The binder covers a largely nonpolar patch on an HPr family phosphocarrier protein from Candidatus Poseidoniia, where two helices lie beside a histidine-bearing loop. All structures and binding outcomes here come from computation, and none has been measured in the lab.

Target sequence: MAVENLVTVTNPVGLHARPVAQIVELARSLEVVITINKGETVGHGHSTLSMLAMGVVTGDEVVVRATGKDAEIAVQEVLAVLTSREPS

Starting binder, a 72-residue miniprotein: GRTVEELRREIREAVKELVKRFPELAPELREVERKILEKIKSAEELEFYLRILRELLSEPPEFVRKVIKALV

Folding the sequences together gives this model.
């Protein structure tokens, strides 16, 4: 199962350490492979460093992709992280 | 596991090694160290940051700069 969604990042910190830790935990706890794209830059849900290095900030548009049994819930949960109004 | 005080010491040592490896990033690295040690109180979170800092030792400096901007 493959799911993807374009989203504008509205959380106030972008892809800082805490949102990244949340996404890494989702990738670990669900049956899924997660990627996030900002243009040609890719972050992988299993790689903390790859996501931290993306430079994603509030206002950026990214594509969230998930493949696997839990792909739909994984995309929904990542979207929630990227649009959360709470900074941590 | 390790205590908070042991992890704080290991974070200081990891930043010291990063400054030796990437002297051009020393101000940013010292700022990250200060923010981590000032704000992060749990052993679990300190271990998360320590692992990141140690992994950066084998990365090129442009990548390291991008990652440390996202730490705290």
């Amino acid at each position: 199962m493959a799911v993807e969604n374009l989203v504008t990042v509205t959380n106030p910190v972008g892809l800082h350490a805490r949102p990244v830790a949340q996404i890494v935990e989702l990738a670990r706890s669900l049956e899924v492979v997660i990627t996030i794209n900002k243009g040609e830059t890719v972050g992988h849900g299993h790689s903390t460093l790859s996501m931290l290095a993306m430079g994603v900030v509030t206002g950026d548009e990214v594509v969230v992709r998930a493949t696997g049994k839990d792909a739909e819930i994984a995309v929904q949960e990542v979207l929630a992280v990227l649009t959360s109004r709470e900074p941590s | 596991g390790r205590t908070v005080e042991e992890l704080r010491r290991e974070i200081r040592e990891a930043v010291k090694e990063l400054v030796k490896r990437f002297p051009e990033l020393a101000p940013e690295l010292r700022e990250v160290e200060r923010k981590i040690l000032e704000k992060i109180k749990s052993a679990e979170e300190l271990e998360f940051y320590l692992r990141i800092l140690r992994e950066l030792l084998s990365e090129p400096p442009e990548f390291v700069r991008k990652v440390i901007k996202a730490l705290v």

On the target, the loop carries L15 and H16, one helix presents A17, R18, V20 and A21, and the other presents T48, L49, L52 and A53. The binder meets this surface with its third and fourth helices and its tail. Each design adds substitutions to the current lead, which at first is the starting binder. Substitutions always refer to binder residues.

## Two glutamates

What happens with E55Y+E59L, in helix 3 and the following loop? The design is predicted to bind far more weakly. E55 rests against target L49 in the starting binder, and E59 grazes it. Greasier side chains might seem natural partners for a leucine, but the variant has no reliable bound pose, and either substitution could be responsible.

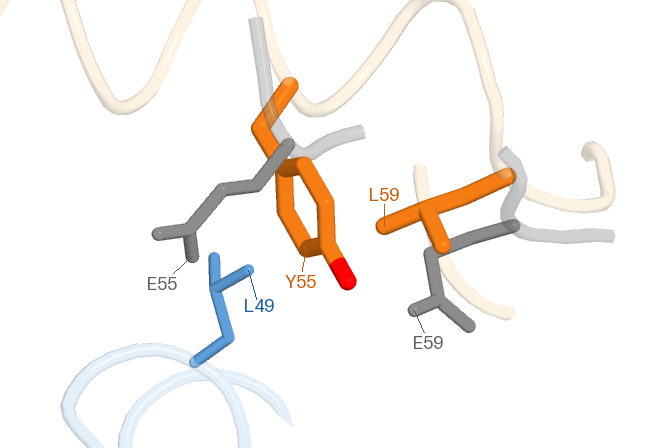
E55Y+E59L beside target L49, with old side chains in gray, new ones in orange and target residues in blue. In every panel, a dashed line is a polar contact in that particular model; a bond that most other predictions lack is treated as absent in the text.

## Across three helices

How does V4P+E17A+K39E+E44K fare? It comes out ahead in the prediction and becomes the current lead. None of these positions touches the target steadily, before or after. The only new contact puts binder R51 near target R28, a pairing of like charges, so the contacts do not explain the gain. An effect on the binder's fold or charge distribution is possible.

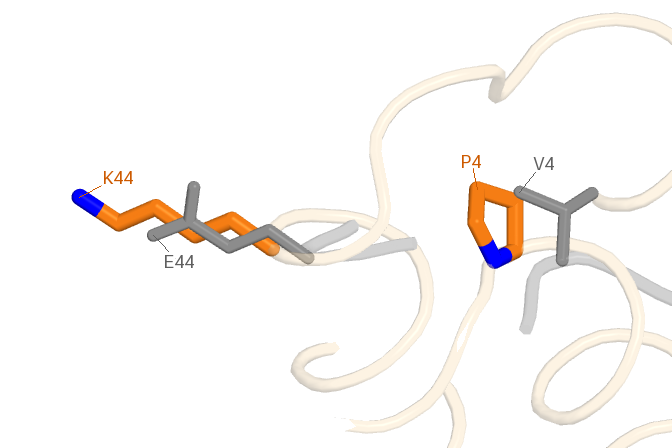
E44K and V4P, with no target residue near enough to draw.

## Reshaping helix 4

What does V67A+L71I do? The predicted effect is strongly negative. Binder V67 nestles against target L49, L52 and A53, which alanine hardly reaches. Position 71 trades its packing on target L52 for a backbone hydrogen bond to target H16. Thinner coverage of the nonpolar patch is a likely cause.

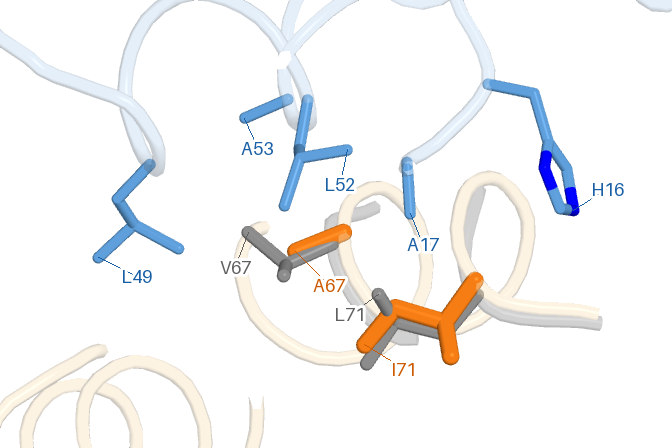
V67A+L71I with target H16, A17, L49, L52 and A53.

## Leucine and threonine

How does the binder take Y49L+A70T? It falls far behind in the prediction, with no dependable pose. In the lead, binder Y49 lies against target A17, while binder A70 sits against target H16 and L52 and forms a backbone-to-backbone hydrogen bond with target A17. Branched threonine may fit poorly in such close quarters, though losing the tyrosine could matter too.

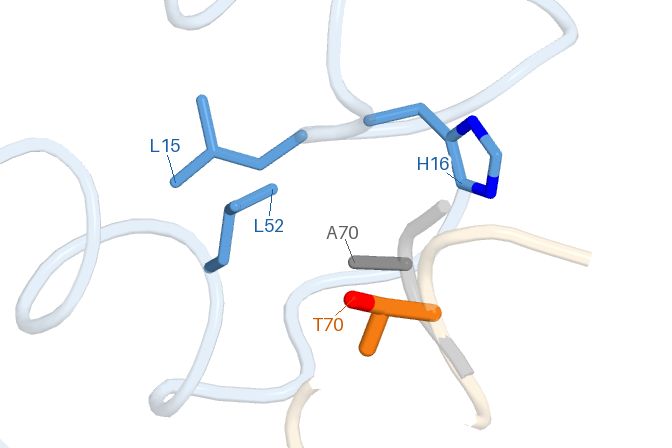
A70T near target L15, H16 and L52.

## An amide and a hydroxyl

What about the modest chemical changes of E45Q+A70S? They are expected to hurt badly, and no convincing complex emerges. Binder E45 forms a salt bridge with target R18, which neutral glutamine cannot reproduce. Serine brings a polar hydroxyl to a spot beside target L52. Both are plausible costs, and this design cannot separate them.

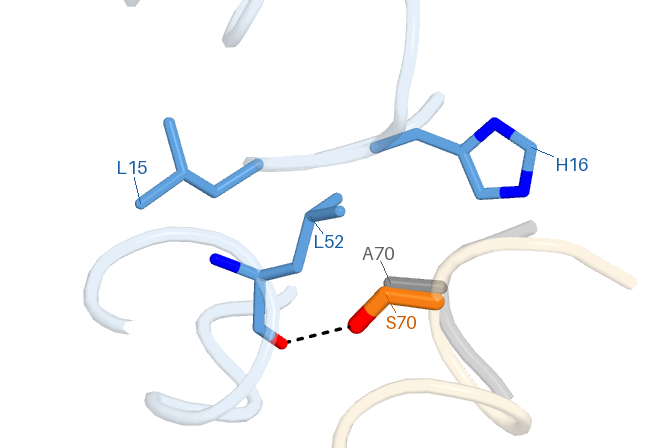
A70S alongside target L15, H16 and L52.

## Valine and glutamine

Does L56V+K69Q change anything? Predicted binding stays about level, and the current lead is kept. The shorter valine only brushes target L49, where binder L56 packs, and glutamine drops the faint contact of binder K69 with target H16. Binder R51 also leaves target R28. Either these contacts matter little, or small losses and gains cancel.

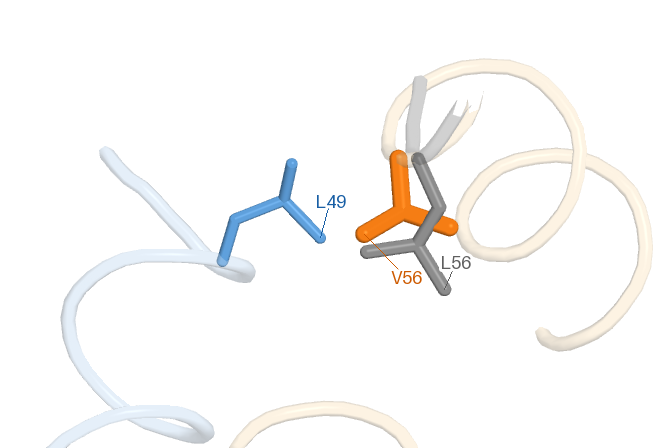
L56V next to target L49.

## Methionine and phenylalanine

What comes of E55M+K66F? This design is predicted to bind much worse, and its placement becomes uncertain. Binder E55 and K66 lean on target L49 and A53, respectively. Glutamate and lysine can pack with their carbon stems while keeping their charged tips in water, an arrangement that may suit these positions better than wholly nonpolar side chains.

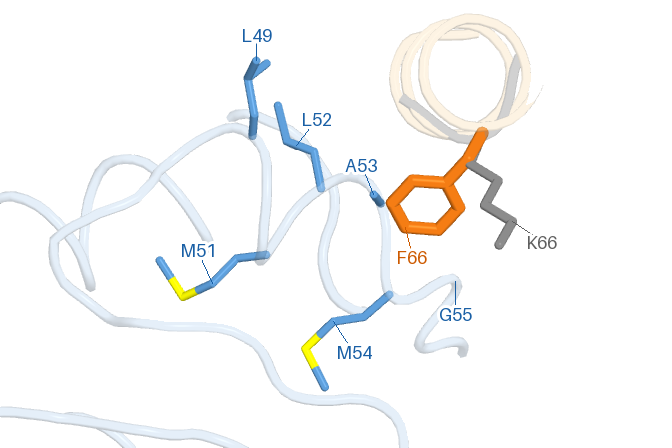
K66F overlaid on the lead's pose, with target L49, M51, L52, A53, M54 and G55.

## Charges and side-chain size

Where does E45R+R51A+K66Y+A70T land? Far behind the current lead in the prediction, without a trustworthy pose. Removing binder R51 should ease repulsion from target R28, but arginine at 45 replaces the partner of target R18 with a like charge. Larger side chains also arrive at binder 66, by target A53, and binder 70, by target H16. No single cause can be picked out.

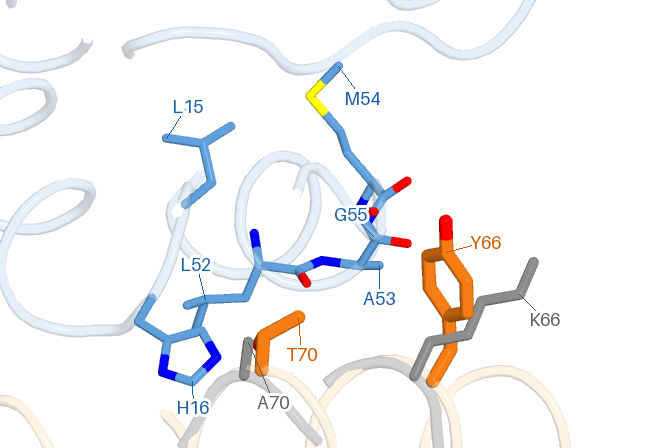
A70T and K66Y superimposed on the lead's pose, near target L15, H16, L52, A53, M54 and G55.

## Branched side chains

How does E55I+V67L compare? It is predicted to bind far more weakly, and the model cannot settle on a complex. Both original residues touch target L49, and binder V67 also meets target L52 and A53. With alanine and leucine each appearing in a much poorer design, valine may be the size that fits at 67, although neither was tried alone.

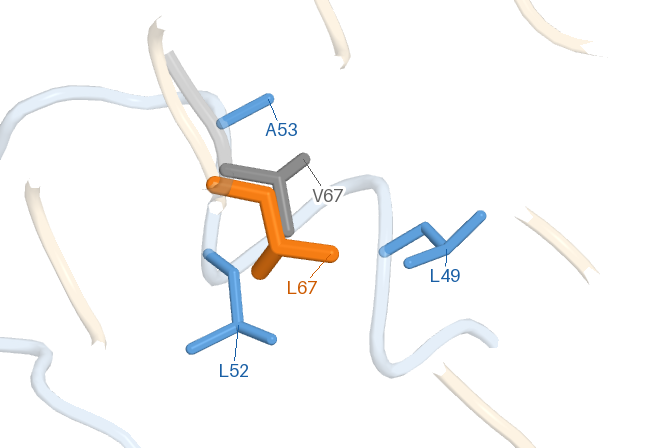
V67L placed on the lead's pose, with target L49, L52 and A53.

## Tryptophan and aspartate

What is the effect of I52W+F63D? In the prediction it is sharply negative, leaving no credible pose. Binder I52 fits against target T48, L49 and L52, where tryptophan may be too bulky. Binder F63 covers target L49 and A53, and aspartate would put a charge against that nonpolar surface.

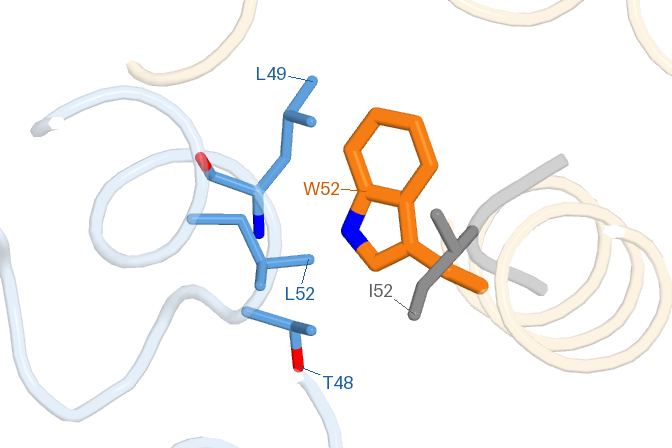
I52W facing target T48, L49 and L52.

## Histidine and methionine

How does K35H+F63M turn out? It is predicted to bind better and takes over as the current lead. Binder position 35 makes no lasting target contact either way. M63 keeps the contact with target A53 but gives up target L49, against which binder E59 now packs, and binder L71 loses its packing on target L52. Flexible methionine may let the interface settle differently, but the credit belongs to the pair.

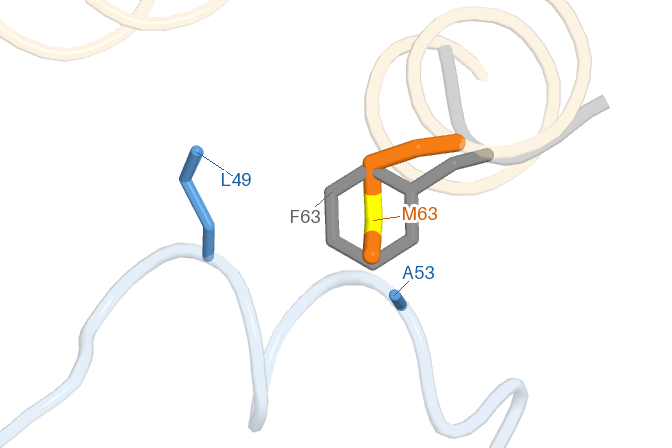
F63M with target L49 and A53.

## Serine and valine

What follows from G1S+I52V? The design is predicted to bind more tightly, so both substitutions are carried forward. Binder position 1 has no steady contact with the target. In the outgoing lead, binder I52 touches target T48 and L52; valine keeps only the latter, and binder L71 regains its packing on that same leucine. The smaller side chain may allow a closer fit, though serine could also contribute.

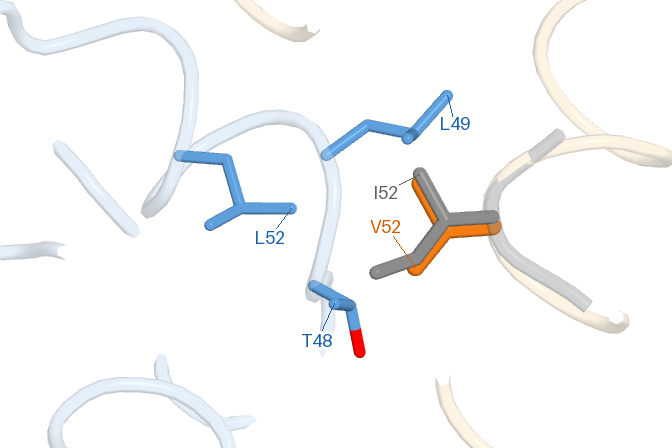
I52V beside target T48, L49 and L52.

## Moving an aromatic ring

Does Y49K+L71F shift the outcome? Yes, it is expected to hurt a great deal. Binder K49 still reaches target A17, but F71 merely skims target A17 and L52, where leucine packs on L52. Binder E55 also loses target L49, and binder V67 loses target A53. The spread of these losses suggests that the binder sits less snugly overall.

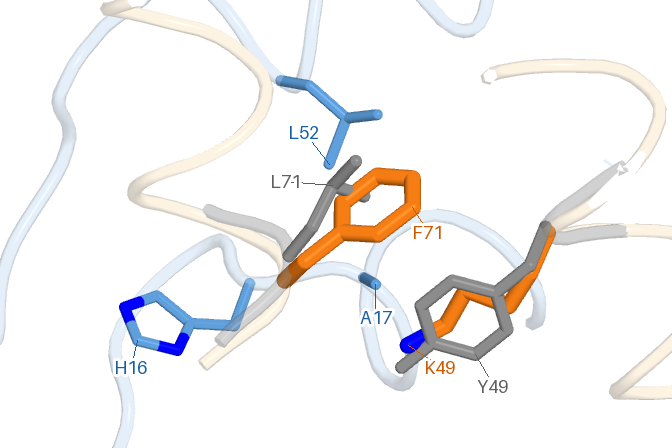
L71F and Y49K with target H16, A17 and L52.

## Two alanines

What does F48A+V52A bring? Predicted binding is much weaker, and no pose is well supported. Binder F48 spans target A17, A21 and T48, bridging the two helices, while binder V52 rests on target L52. Alanines probably leave too little side chain to fill the space between the proteins.

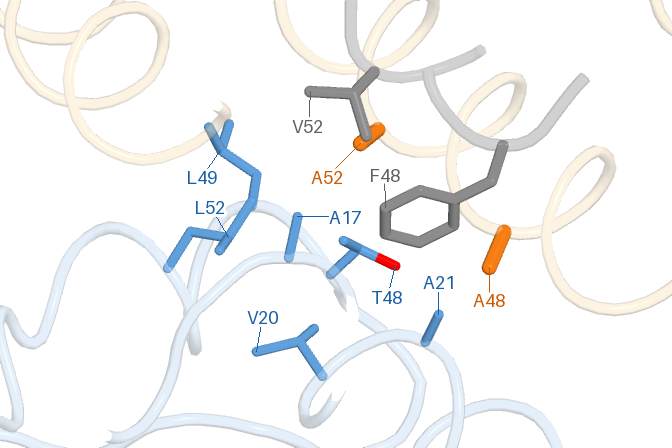
F48A+V52A opposite target A17, V20, A21, T48, L49 and L52.

## Neighbors in helix 4

How does K69H+A70W perform? It comes out far behind in the prediction. Histidine loses the light touch of binder K69 on target H16. Tryptophan keeps the backbone hydrogen bonds to target H16 and A17 and extends its packing beyond target L52 to L15, H16, G55 and V57. Meanwhile, binder V67 loses target A53 and binder L71 loses target L52. The ring may gain its contacts by displacing the rest of the helix.

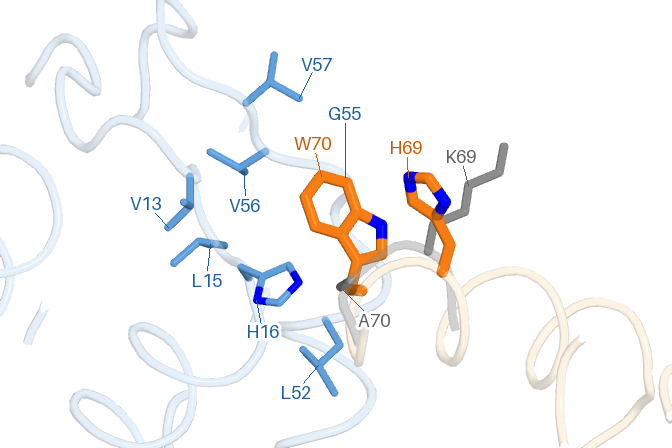
A70W and K69H among target V13, L15, H16, L52, G55, V56 and V57.

## Uncharged residues in helix 3

What happens under E45Y+E55I? The design is predicted to bind far worse. Binder Y45 lies against target R18 but cannot form a salt bridge. Binder I55 still touches target L49, while neighboring binder L56 no longer does. Contact alone seems a poor replacement for charge pairing, though the isoleucine may share the blame.

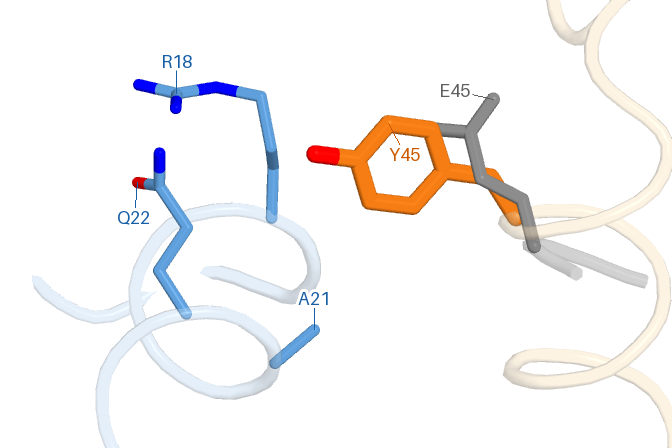
E45Y near target R18, A21 and Q22.

## Around the interface

What is the result of E45G+Y49F+E59D+K66W? The predicted effect is heavily negative, with no reliable docking position. Glycine removes the salt bridge to target R18 and tends to destabilize helices. The other substitutions remove a hydroxyl from the ring by target A17, shorten the side chain on target L49 and add bulk by target A53. Their separate effects are unknown.

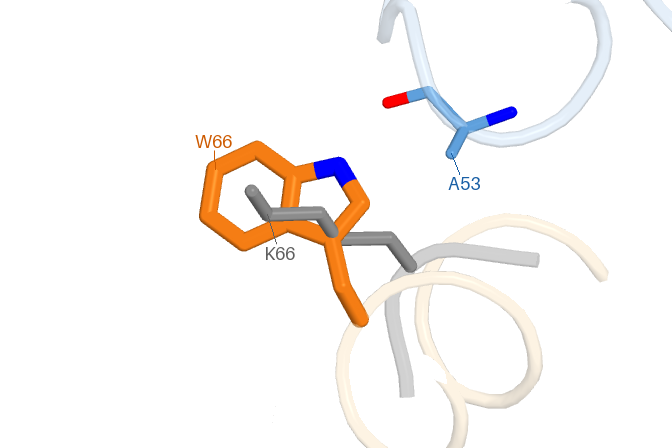
K66W laid over the lead's pose, beside target A53.

## The binder's tail

How does A70Y+V72L do? It is predicted to bind much more weakly. Binder position 72 keeps its backbone hydrogen bond to target H16. Y70 keeps its backbone bonds and its contact with target L52, adding packing on target H16 and G55. As with tryptophan, binder V67 loses target A53 and binder L71 loses target L52, which suggests that a large ring at 70 disturbs its neighbors.

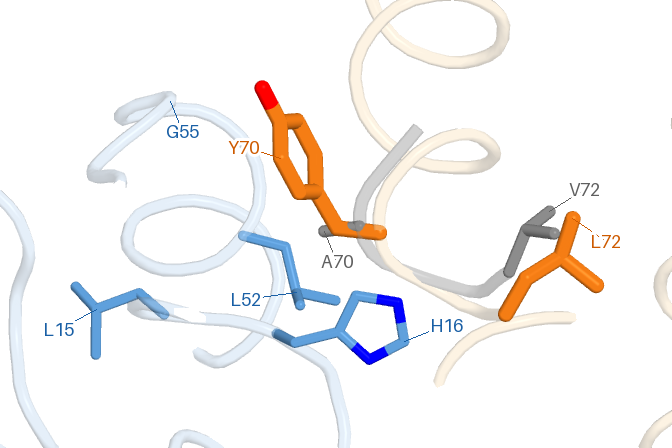
A70Y+V72L with target L15, H16, L52 and G55.

## What this target wants

The best design carries G1S+V4P+E17A+K35H+K39E+E44K+I52V+F63M. It is predicted to bind far better than the starting binder, and its modelled interface is confident.

Its sequence: SRTPEELRREIREAVKALVKRFPELAPELREVERHILEEIKSAKELEFYLRVLRELLSEPPEMVRKVIKALV

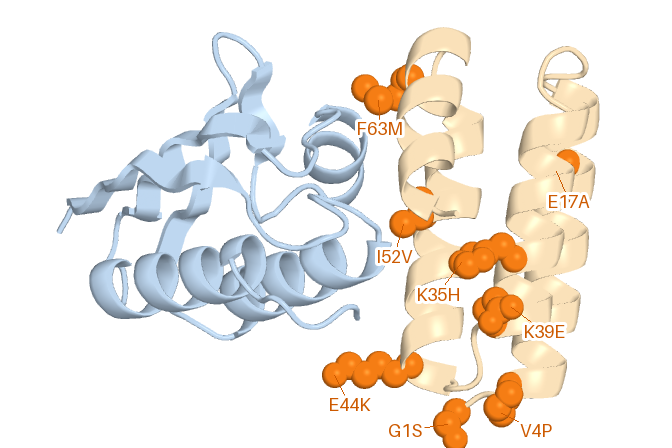
The final complex, with the target in pale blue, the binder in pale orange and side chains that differ from the start as orange spheres.

The predictions favor a closely fitted nonpolar center. Binder F48 bridges target A17, A21 and T48, with binder Y49 also on A17. Binder V52, V67 and L71 gather around target L52, and V67 also reaches target L49 and A53. A flexible methionine at binder 63 suits target A53. Binder L56 touches target L49, but valine there appears tolerated.

Around that center, the predictions favor an acid at binder 45 to pair with target R18, and long, charged side chains that pack with their stems: binder E55 and E59 on target L49, and binder K66 on target A53. They also favor alanine at binder 70, whose backbone bonds to target H16 and A17 while the backbone of binder V72 bonds to H16.

Because substitutions were always combined, each positional preference is an inference. The predictions argue against removing the charge at binder 45, making 55 nonpolar, putting rings at 66, enlarging 70, charging 63 or cutting the central side chains back to alanine. Extra contacts from one bulky residue appear to be a poor trade when its neighbors lose theirs.